Variants of a minibinder against a Pseudomonas chemotaxis protein

The target is a chemotaxis protein from Pseudomonas, or possibly one domain of it.

Target sequence: MDPTDLGPGTATWLGGTGTVLLGAFLWLRKFLSKDATDRAMDSADIGTLTRLNELLNQERAARKEAEARADQFAKERNELAAAVGRMEGKIEALTSQVAQLTDRVTQQSDEINRLRTKLGGIA

Starting binder sequence: SSDDEVRAIQLALIAALLRILAKDRKQPDGPDSEADIELDRRLIRLLREAIPEQDRNIEALRRRVRRAERRANGLPPNPADEEPDD

Predicted complex (target, then binder):
């Protein structure tokens, strides 16, 4: 089963794991559809079926692992988004506190200047 | 004098606050946001500690003004205004 049997467009959209599955499906479909008994199932064909079963099991394991990685990435993305949201909330709260304190400090500076001017005028 | 030092501290704090706000606009999604938050917390703490000291300095200056006004108007000193400035 060579990649050249798949045609150019088919191989490009499947990816590596999908290529193994497609190859296994096409082989199995050929075997079953030609139940007019493509009796090429000799002892060499039994070895091929055993290897095919191993590849299918590897593909199932890879699929489960990919699904688990995808679930973990989604969980980590949600946790990161929550952490970013908390940080943005902290920054907004700090910015508001800074603005209030800046206003208070400006009022203090203005009052000091007013009082010093007044004191100098009396002297 | 201490009044000039207080004014310099206030201007330094205002400049630091403006720098914080400018930094927030330049890098709202900076990769090291925890260090930026900790700097902001330190600056807020310094401001909170400085404000009561400045209020005391302002009240002392108000007492000096009231003393000067009473002398200019020929009034006797007010004992409440004769407390130490610090």
């Amino acid at each position: 089963m060579d990649p050249t049997d798949l045609g150019p467009g088919t191989a490009t959209w499947l990816g590596g794991t999908g290529t193994v599955l497609l190859g296994a499906f096409l082989w199995l479909r050929k075997f079953l559809s030609k139940d007019a008994t493509d009796r090429a199932m000799d002892s060499a064909d039994i070895g091929t079926l055993t290897r095919l079963n191993e590849l299918l099991n590897q593909e199932r394991a890879a699929r489960k692992e990919a699904e688990a990685r995808a679930d973990q990435f989604a969980k980590e993305r949600n946790e990161l988004a929550a952490a970013v949201g908390r940080m943005e909330g902290k920054i907004e709260a700090l910015t508001s506190q800074v603005a209030q304190l800046t206003d208070r400090v400006t009022q203090q500076s203005d009052e000091i200047n007013r009082l010093r001017t007044k004191l100098g005028g009396i002297a | 004098s201490s009044d000039d030092e207080v004014r310099a501290i206030q201007l330094a704090l205002i400049a630091a606050l403006l720098r914080i706000l400018a930094k927030d606009r330049k890098q709202p999604d900076g990769p090291d946001s925890e260090a930026d938050i900790e700097l902001d917390r330190r600056l807020i703490r310094l401001l909170r500690e400085a404000i009561p000291e400045q209020d005391r300095n302002i009240e002392a200056l108000r007492r000096r003004v009231r003393r000067a006004e009473r002398r200019a108007n020929g009034l006797p000193p007010n004992p409440a205004d004769e407390e130490p400035d610090d």

All structures and binding changes described here are computational predictions, not experimental observations.

Trial 1. The binder swap I51Y replaces an isoleucine that rests against target R104 and V105 and makes a backbone hydrogen bond to Q108. The variant is a far poorer predicted binder. It cannot be placed reliably on the target, perhaps because the aromatic ring is too bulky for this site.

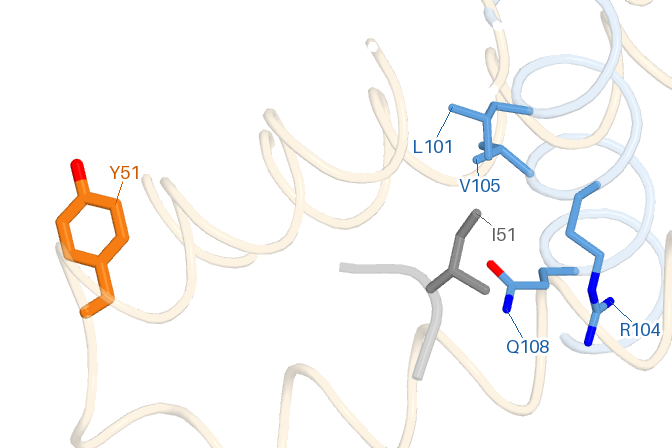
I51Y overlaid on the earlier pose near target R104, V105 and Q108, with the old side chain gray, the new one orange and target residues blue. Each close-up shows one of several predicted models, with close polar atoms joined by dashes; the text follows the consensus of the predictions, so the two can differ.

Trial 2. I51D+D55S changes the same isoleucine and an aspartate that forms a salt bridge with target R104 and a hydrogen bond with Q108. The pair is predicted to impair binding severely. No dependable pose emerges; putting a charge into a nonpolar contact and removing the salt bridge could each contribute.

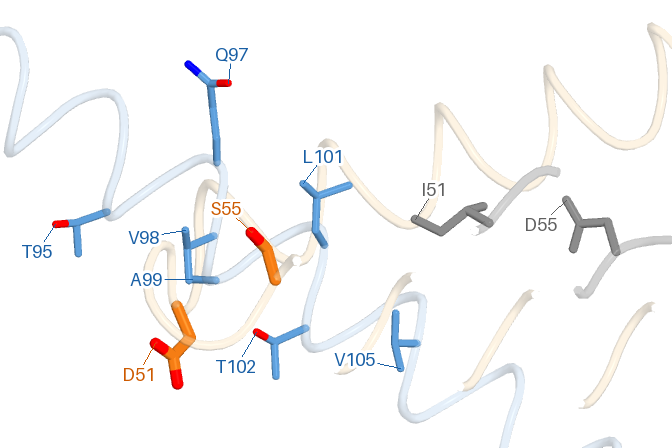
I51D+D55S overlaid on the earlier pose, with target V98, L101 and V105.

Trial 3. Q54F replaces a glutamine lying against target Q108. The modelled interface deteriorates. Phenylalanine still meets Q108, while binder L47 loses target L101 and binder L61 gains target R116, an exchange that does not clearly explain the decline.

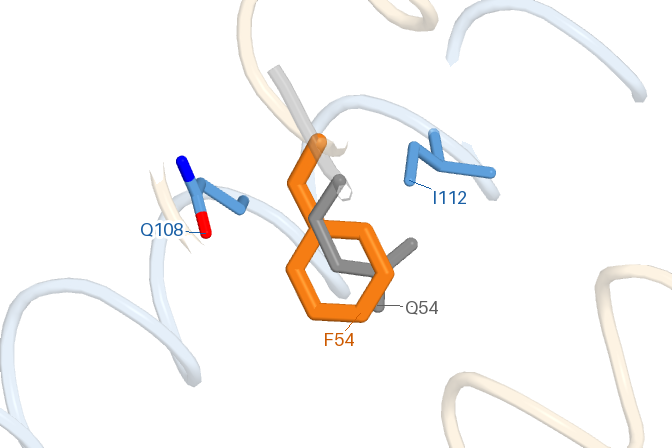
Q54F beside target Q108 and I112.

Trial 4. A68V enlarges an alanine that touches target I122. Predicted binding is essentially unchanged, and the swap is not kept. Valine reaches target L119 as well as I122, suggesting that this end of the interface has spare room but gains little from filling it.

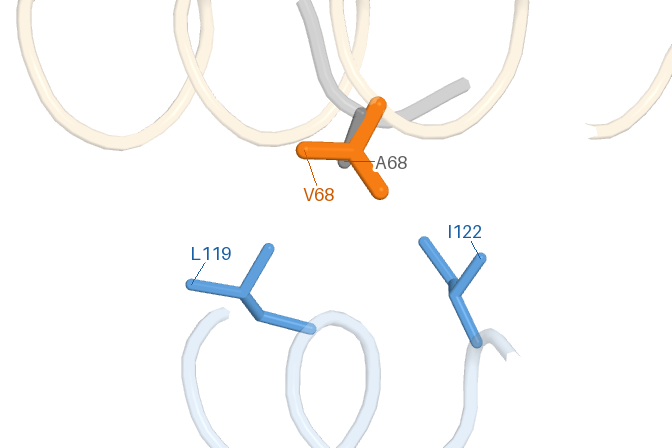
A68V with target L119 and I122.

Trial 5. Q10Y alters a glutamine on the binder's first helix that contacts target V105. The variant is predicted to bind about as well as the current lead and is set aside. Tyrosine keeps the V105 contact while binder I51 loses it, so the ring seems to bring no net benefit.

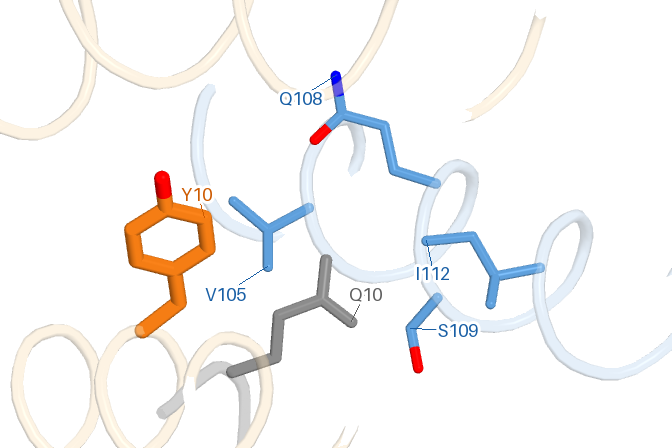
Q10Y near target V105, Q108, S109 and I112.

Trial 6. I44L changes a second-helix isoleucine seated against target L94, V98 and L101. The modelled interface holds steady, and isoleucine stays. Leucine touches target L94, Q97 and V98, and its similar size and nonpolar character probably make it an adequate substitute.

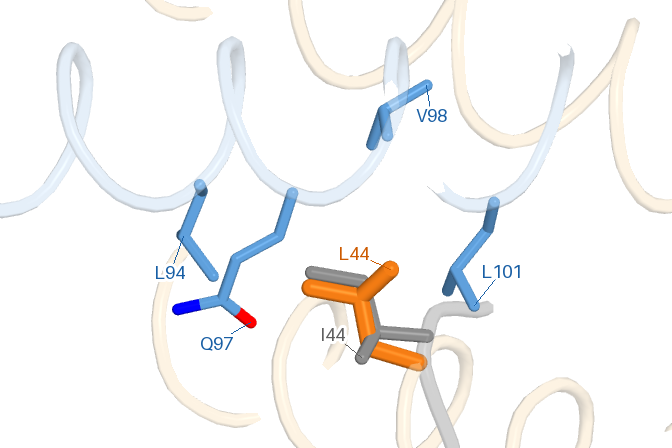
I44L among target L94, Q97, V98 and L101.

Trial 7. I44F puts an aromatic ring at the same position, facing target L94, V98 and L101. This variant is predicted to bind more weakly. The pose shifts, the phenylalanine finds no consistent partner, and binder R48 loses its hydrogen bond to target Q97. Since leucine is tolerated, size or shape is the likely problem.

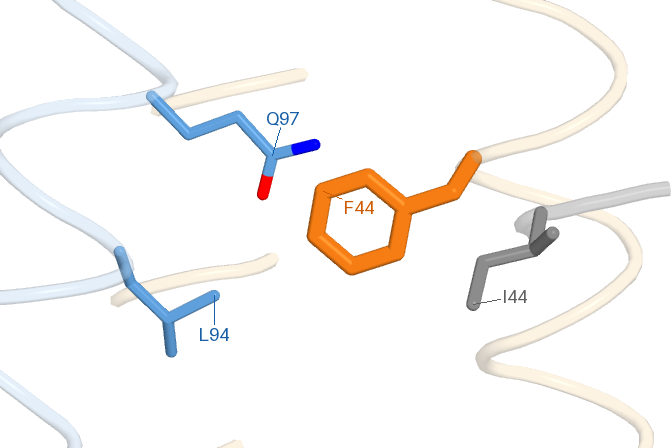
I44F with target L94 and Q97, the old binder overlaid on the new pose.

Trial 8. Q10H+R48M replaces the glutamine touching target V105 and an arginine that hydrogen-bonds to target Q97 and lies along L101. Predicted binding stays level, and neither swap is retained. Histidine keeps the V105 contact and methionine the L101 contact, which suggests that the lost hydrogen bond is dispensable here.

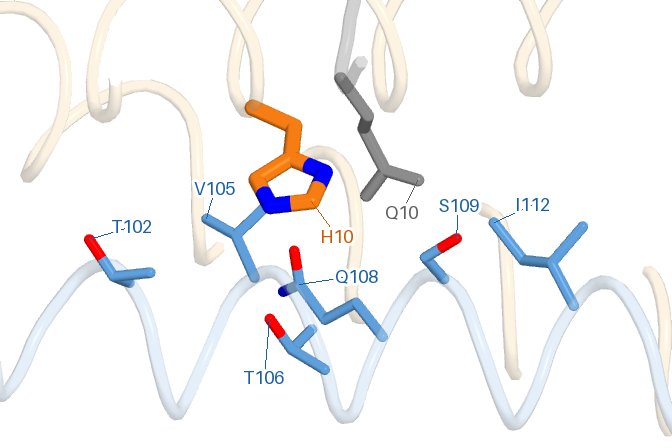
Q10H near target V105, Q108 and S109.

Trial 9. D55W+L61M changes the aspartate paired with target R104 and Q108, and a leucine touching target I112 and L115. The modelled interface deteriorates sharply, leaving the starting design as the current lead. No trustworthy pose is found. Both trials that remove binder D55 fare badly, hinting that its salt bridge matters, but neither isolates it.

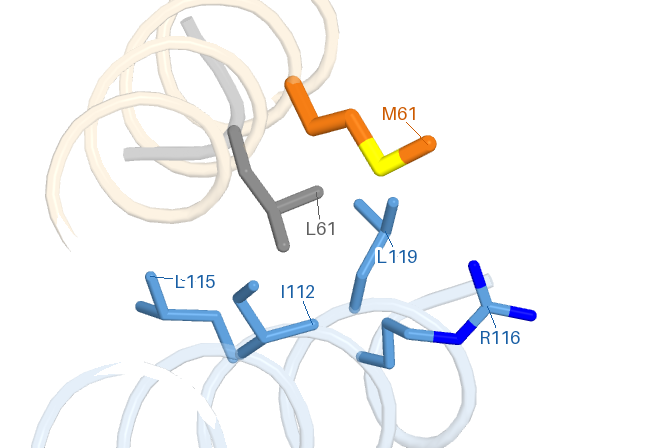
L61M overlaid on the earlier pose near target I112, L115, R116 and L119.

Trial 10. D24L replaces a first-helix aspartate that only grazes target I91. The swap is predicted to improve binding, and the variant becomes the current lead. Leucine settles against target L94, and binder V6 gains target I112, although binder I44 and L47 lose target L101. A nonpolar side chain probably suits this hydrophobic stretch better than a carboxylate, which is costly to remove from water.

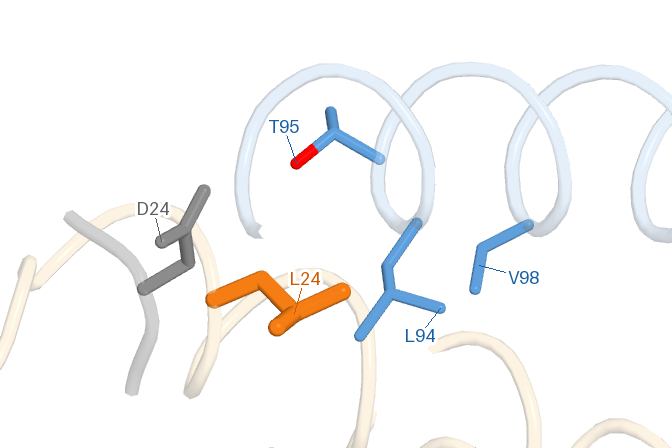
D24L with target L94, T95 and V98, the old binder overlaid on the new pose.

Trial 11. R48K+I51L alters the arginine at target Q97 and L101, and the isoleucine that now meets target L101, V105 and Q108. The variant is a comparable predicted binder and is not carried forward. Lysine retains L101 without the Q97 bond, while leucine touches target L101 and R104 and keeps the backbone bond to Q108. These conservative swaps apparently preserve enough packing.

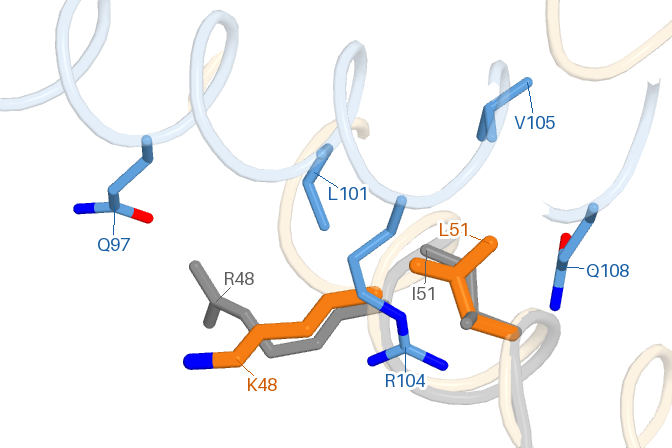
R48K+I51L with target Q97, L101, R104, V105 and Q108.

Trial 12. D3P+D29P replaces two aspartates, the first making a backbone hydrogen bond to target R116 and the second sitting in a loop with no lasting target contact. The variant is predicted to bind more tightly, so both swaps join D24L in the current lead. Binder P3 only brushes target I112 and R116, whereas binder P29 nestles against target A83, V84 and M87. Binder I14 and L18 also gain target T102 and V98, respectively. New nonpolar packing and a stiffer loop may help, but neither proline is tested alone.

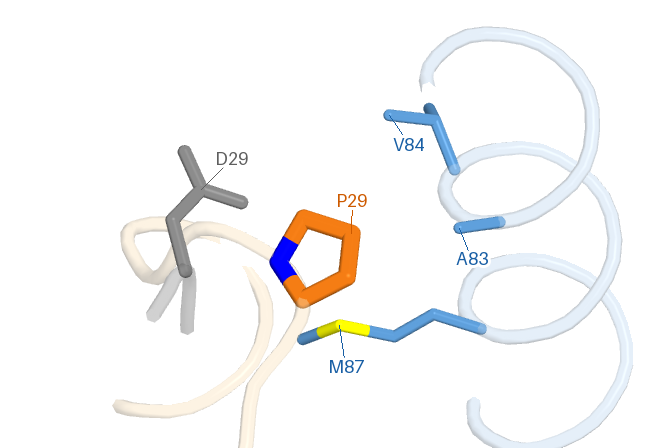
D29P with target A83, V84 and M87, the old binder overlaid on the new pose.

Trial 13. I14M+L61K changes an isoleucine against target T102 and V105 and the leucine against target I112 and L115. The result is a poorer predicted binder. Methionine touches target V105 and T106; lysine keeps L115 but sits near the positive target R116, which loses its salt bridge to binder D4. Charge repulsion is plausible, though the methionine may share responsibility.

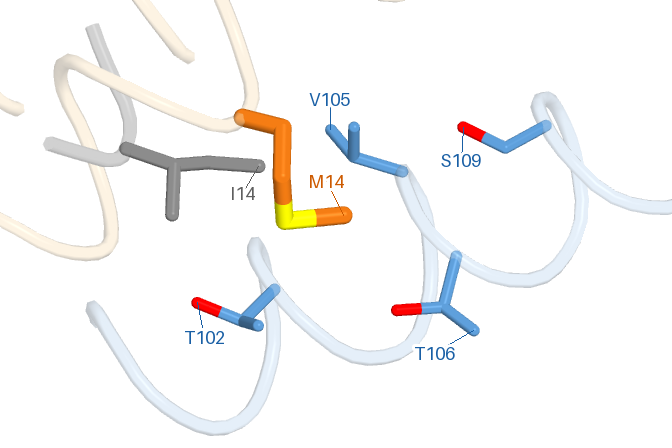
I14M with target T102, V105 and T106, the old binder overlaid on the new pose.

Trial 14. R25Y replaces an arginine that lies across target I91 and hydrogen-bonds to T95. The swap is predicted to impair binding greatly. Tyrosine makes no persistent contact, and distant polar links to target Q108, S109 and R116 disappear. A rigid ring probably cannot reproduce arginine's combination of flexible reach and hydrogen bonding.

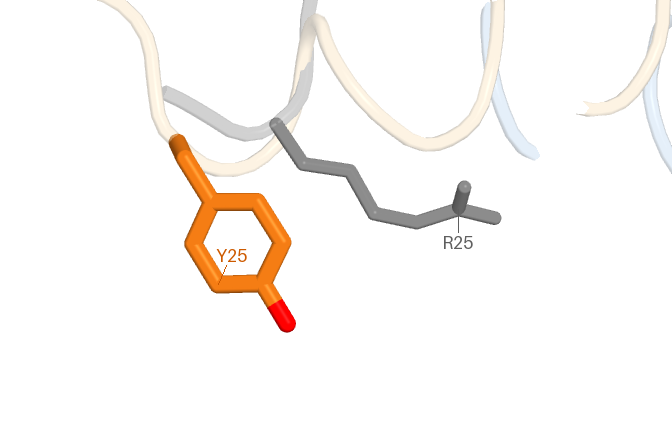
R25Y, with the old binder overlaid on the new pose.

Trial 15. Q27F changes a loop glutamine in slight contact with target M87. The variant is predicted to bind much more weakly. Phenylalanine reaches target V84, but binder R7, I14 and L18 lose links to target S109, T102 and V98, respectively. Accommodating the ring may unseat the first helix.

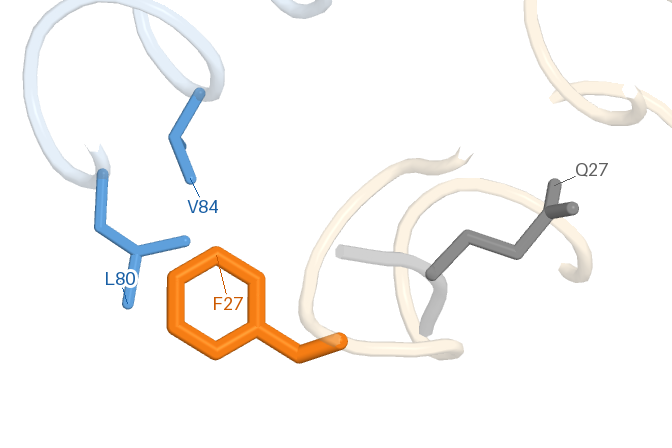
Q27F with target L80 and V84, the old binder overlaid on the new pose.

Trial 16. R7F+P28G replaces an arginine that hydrogen-bonds to target S109 near the like-charged R116, and a loop proline that skims target M87. The modelled interface deteriorates. Phenylalanine contacts target I112 and R116, glycine has no stable partner, and binder P29 loses target A83. The missing hydrogen bond, a looser loop or both could be responsible.

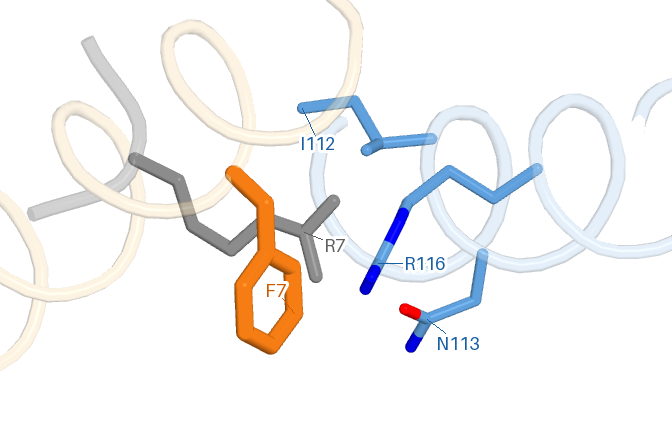
R7F with target I112, N113 and R116, the old binder overlaid on the new pose.

Trial 17. R64E reverses the charge of a residue in marginal contact with target L119. Predicted binding is much the same, and the swap is not adopted. Glutamate lies against L119, and the sign of the charge seems to matter little here.

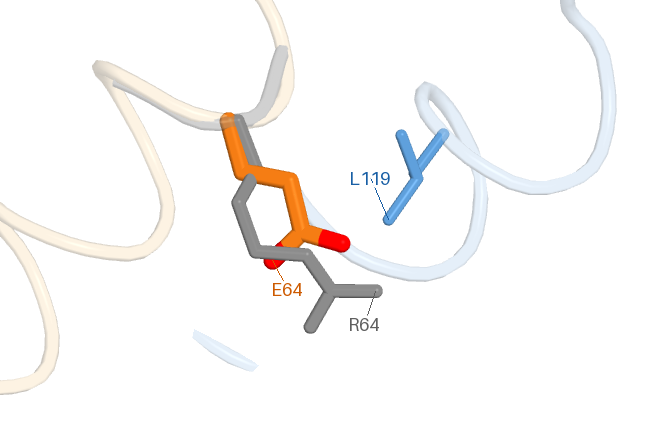
R64E beside target L119.

The best design overall comes from trial 12 and carries D3P+D24L+D29P. It is a far better predicted binder than the start, with a confidently modelled interface.

Final binder sequence: SSPDEVRAIQLALIAALLRILAKLRKQPPGPDSEADIELDRRLIRLLREAIPEQDRNIEALRRRVRRAERRANGLPPNPADEEPDD

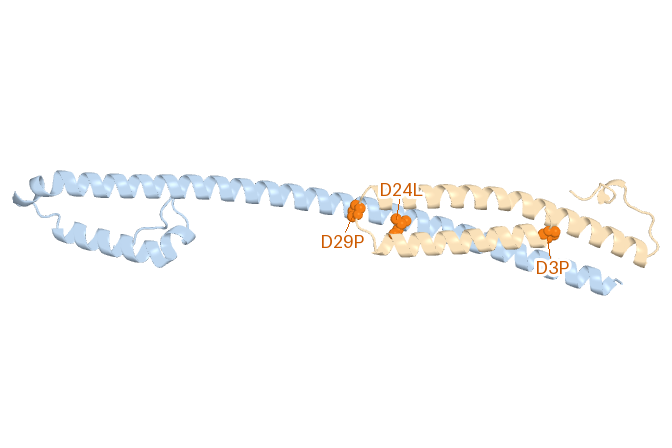
The final complex, with the target pale blue, the binder pale orange and side chains that differ from the start as orange spheres.

The predictions favor two binder helices covering the target's long, largely nonpolar helical face. Aliphatic side chains at binder positions 14, 17, 18, 21 and 24 cover target I91 to V105, while those at 37, 44, 47, 51, 58, 61 and 65 run from target K90 to L119. Leucine is preferred to aspartate at 24, and isoleucine or leucine serves at 44 and 51. Prolines at 3 and 29 are favored as a pair, with the latter covering target A83, V84 and M87.

Polar contacts flank this core. Binder R25, reaching target I91 and T95, appears worth keeping, as less certainly do binder D55 opposite target R104 and binder R7 opposite target S109. Binder D4, E34, R62 and E69 form modelled salt bridges with target R116, K90, E111 and K118, respectively, though none is varied.

The predictions disfavor the aromatic swaps tried at binder positions 25, 27, 44, 51 and 54, although tyrosine is tolerated at 10. Paired swaps also caution against a negative charge at 51 or a positive one at 61. An added local contact is not expected to help if it disturbs packing along the rest of the helix.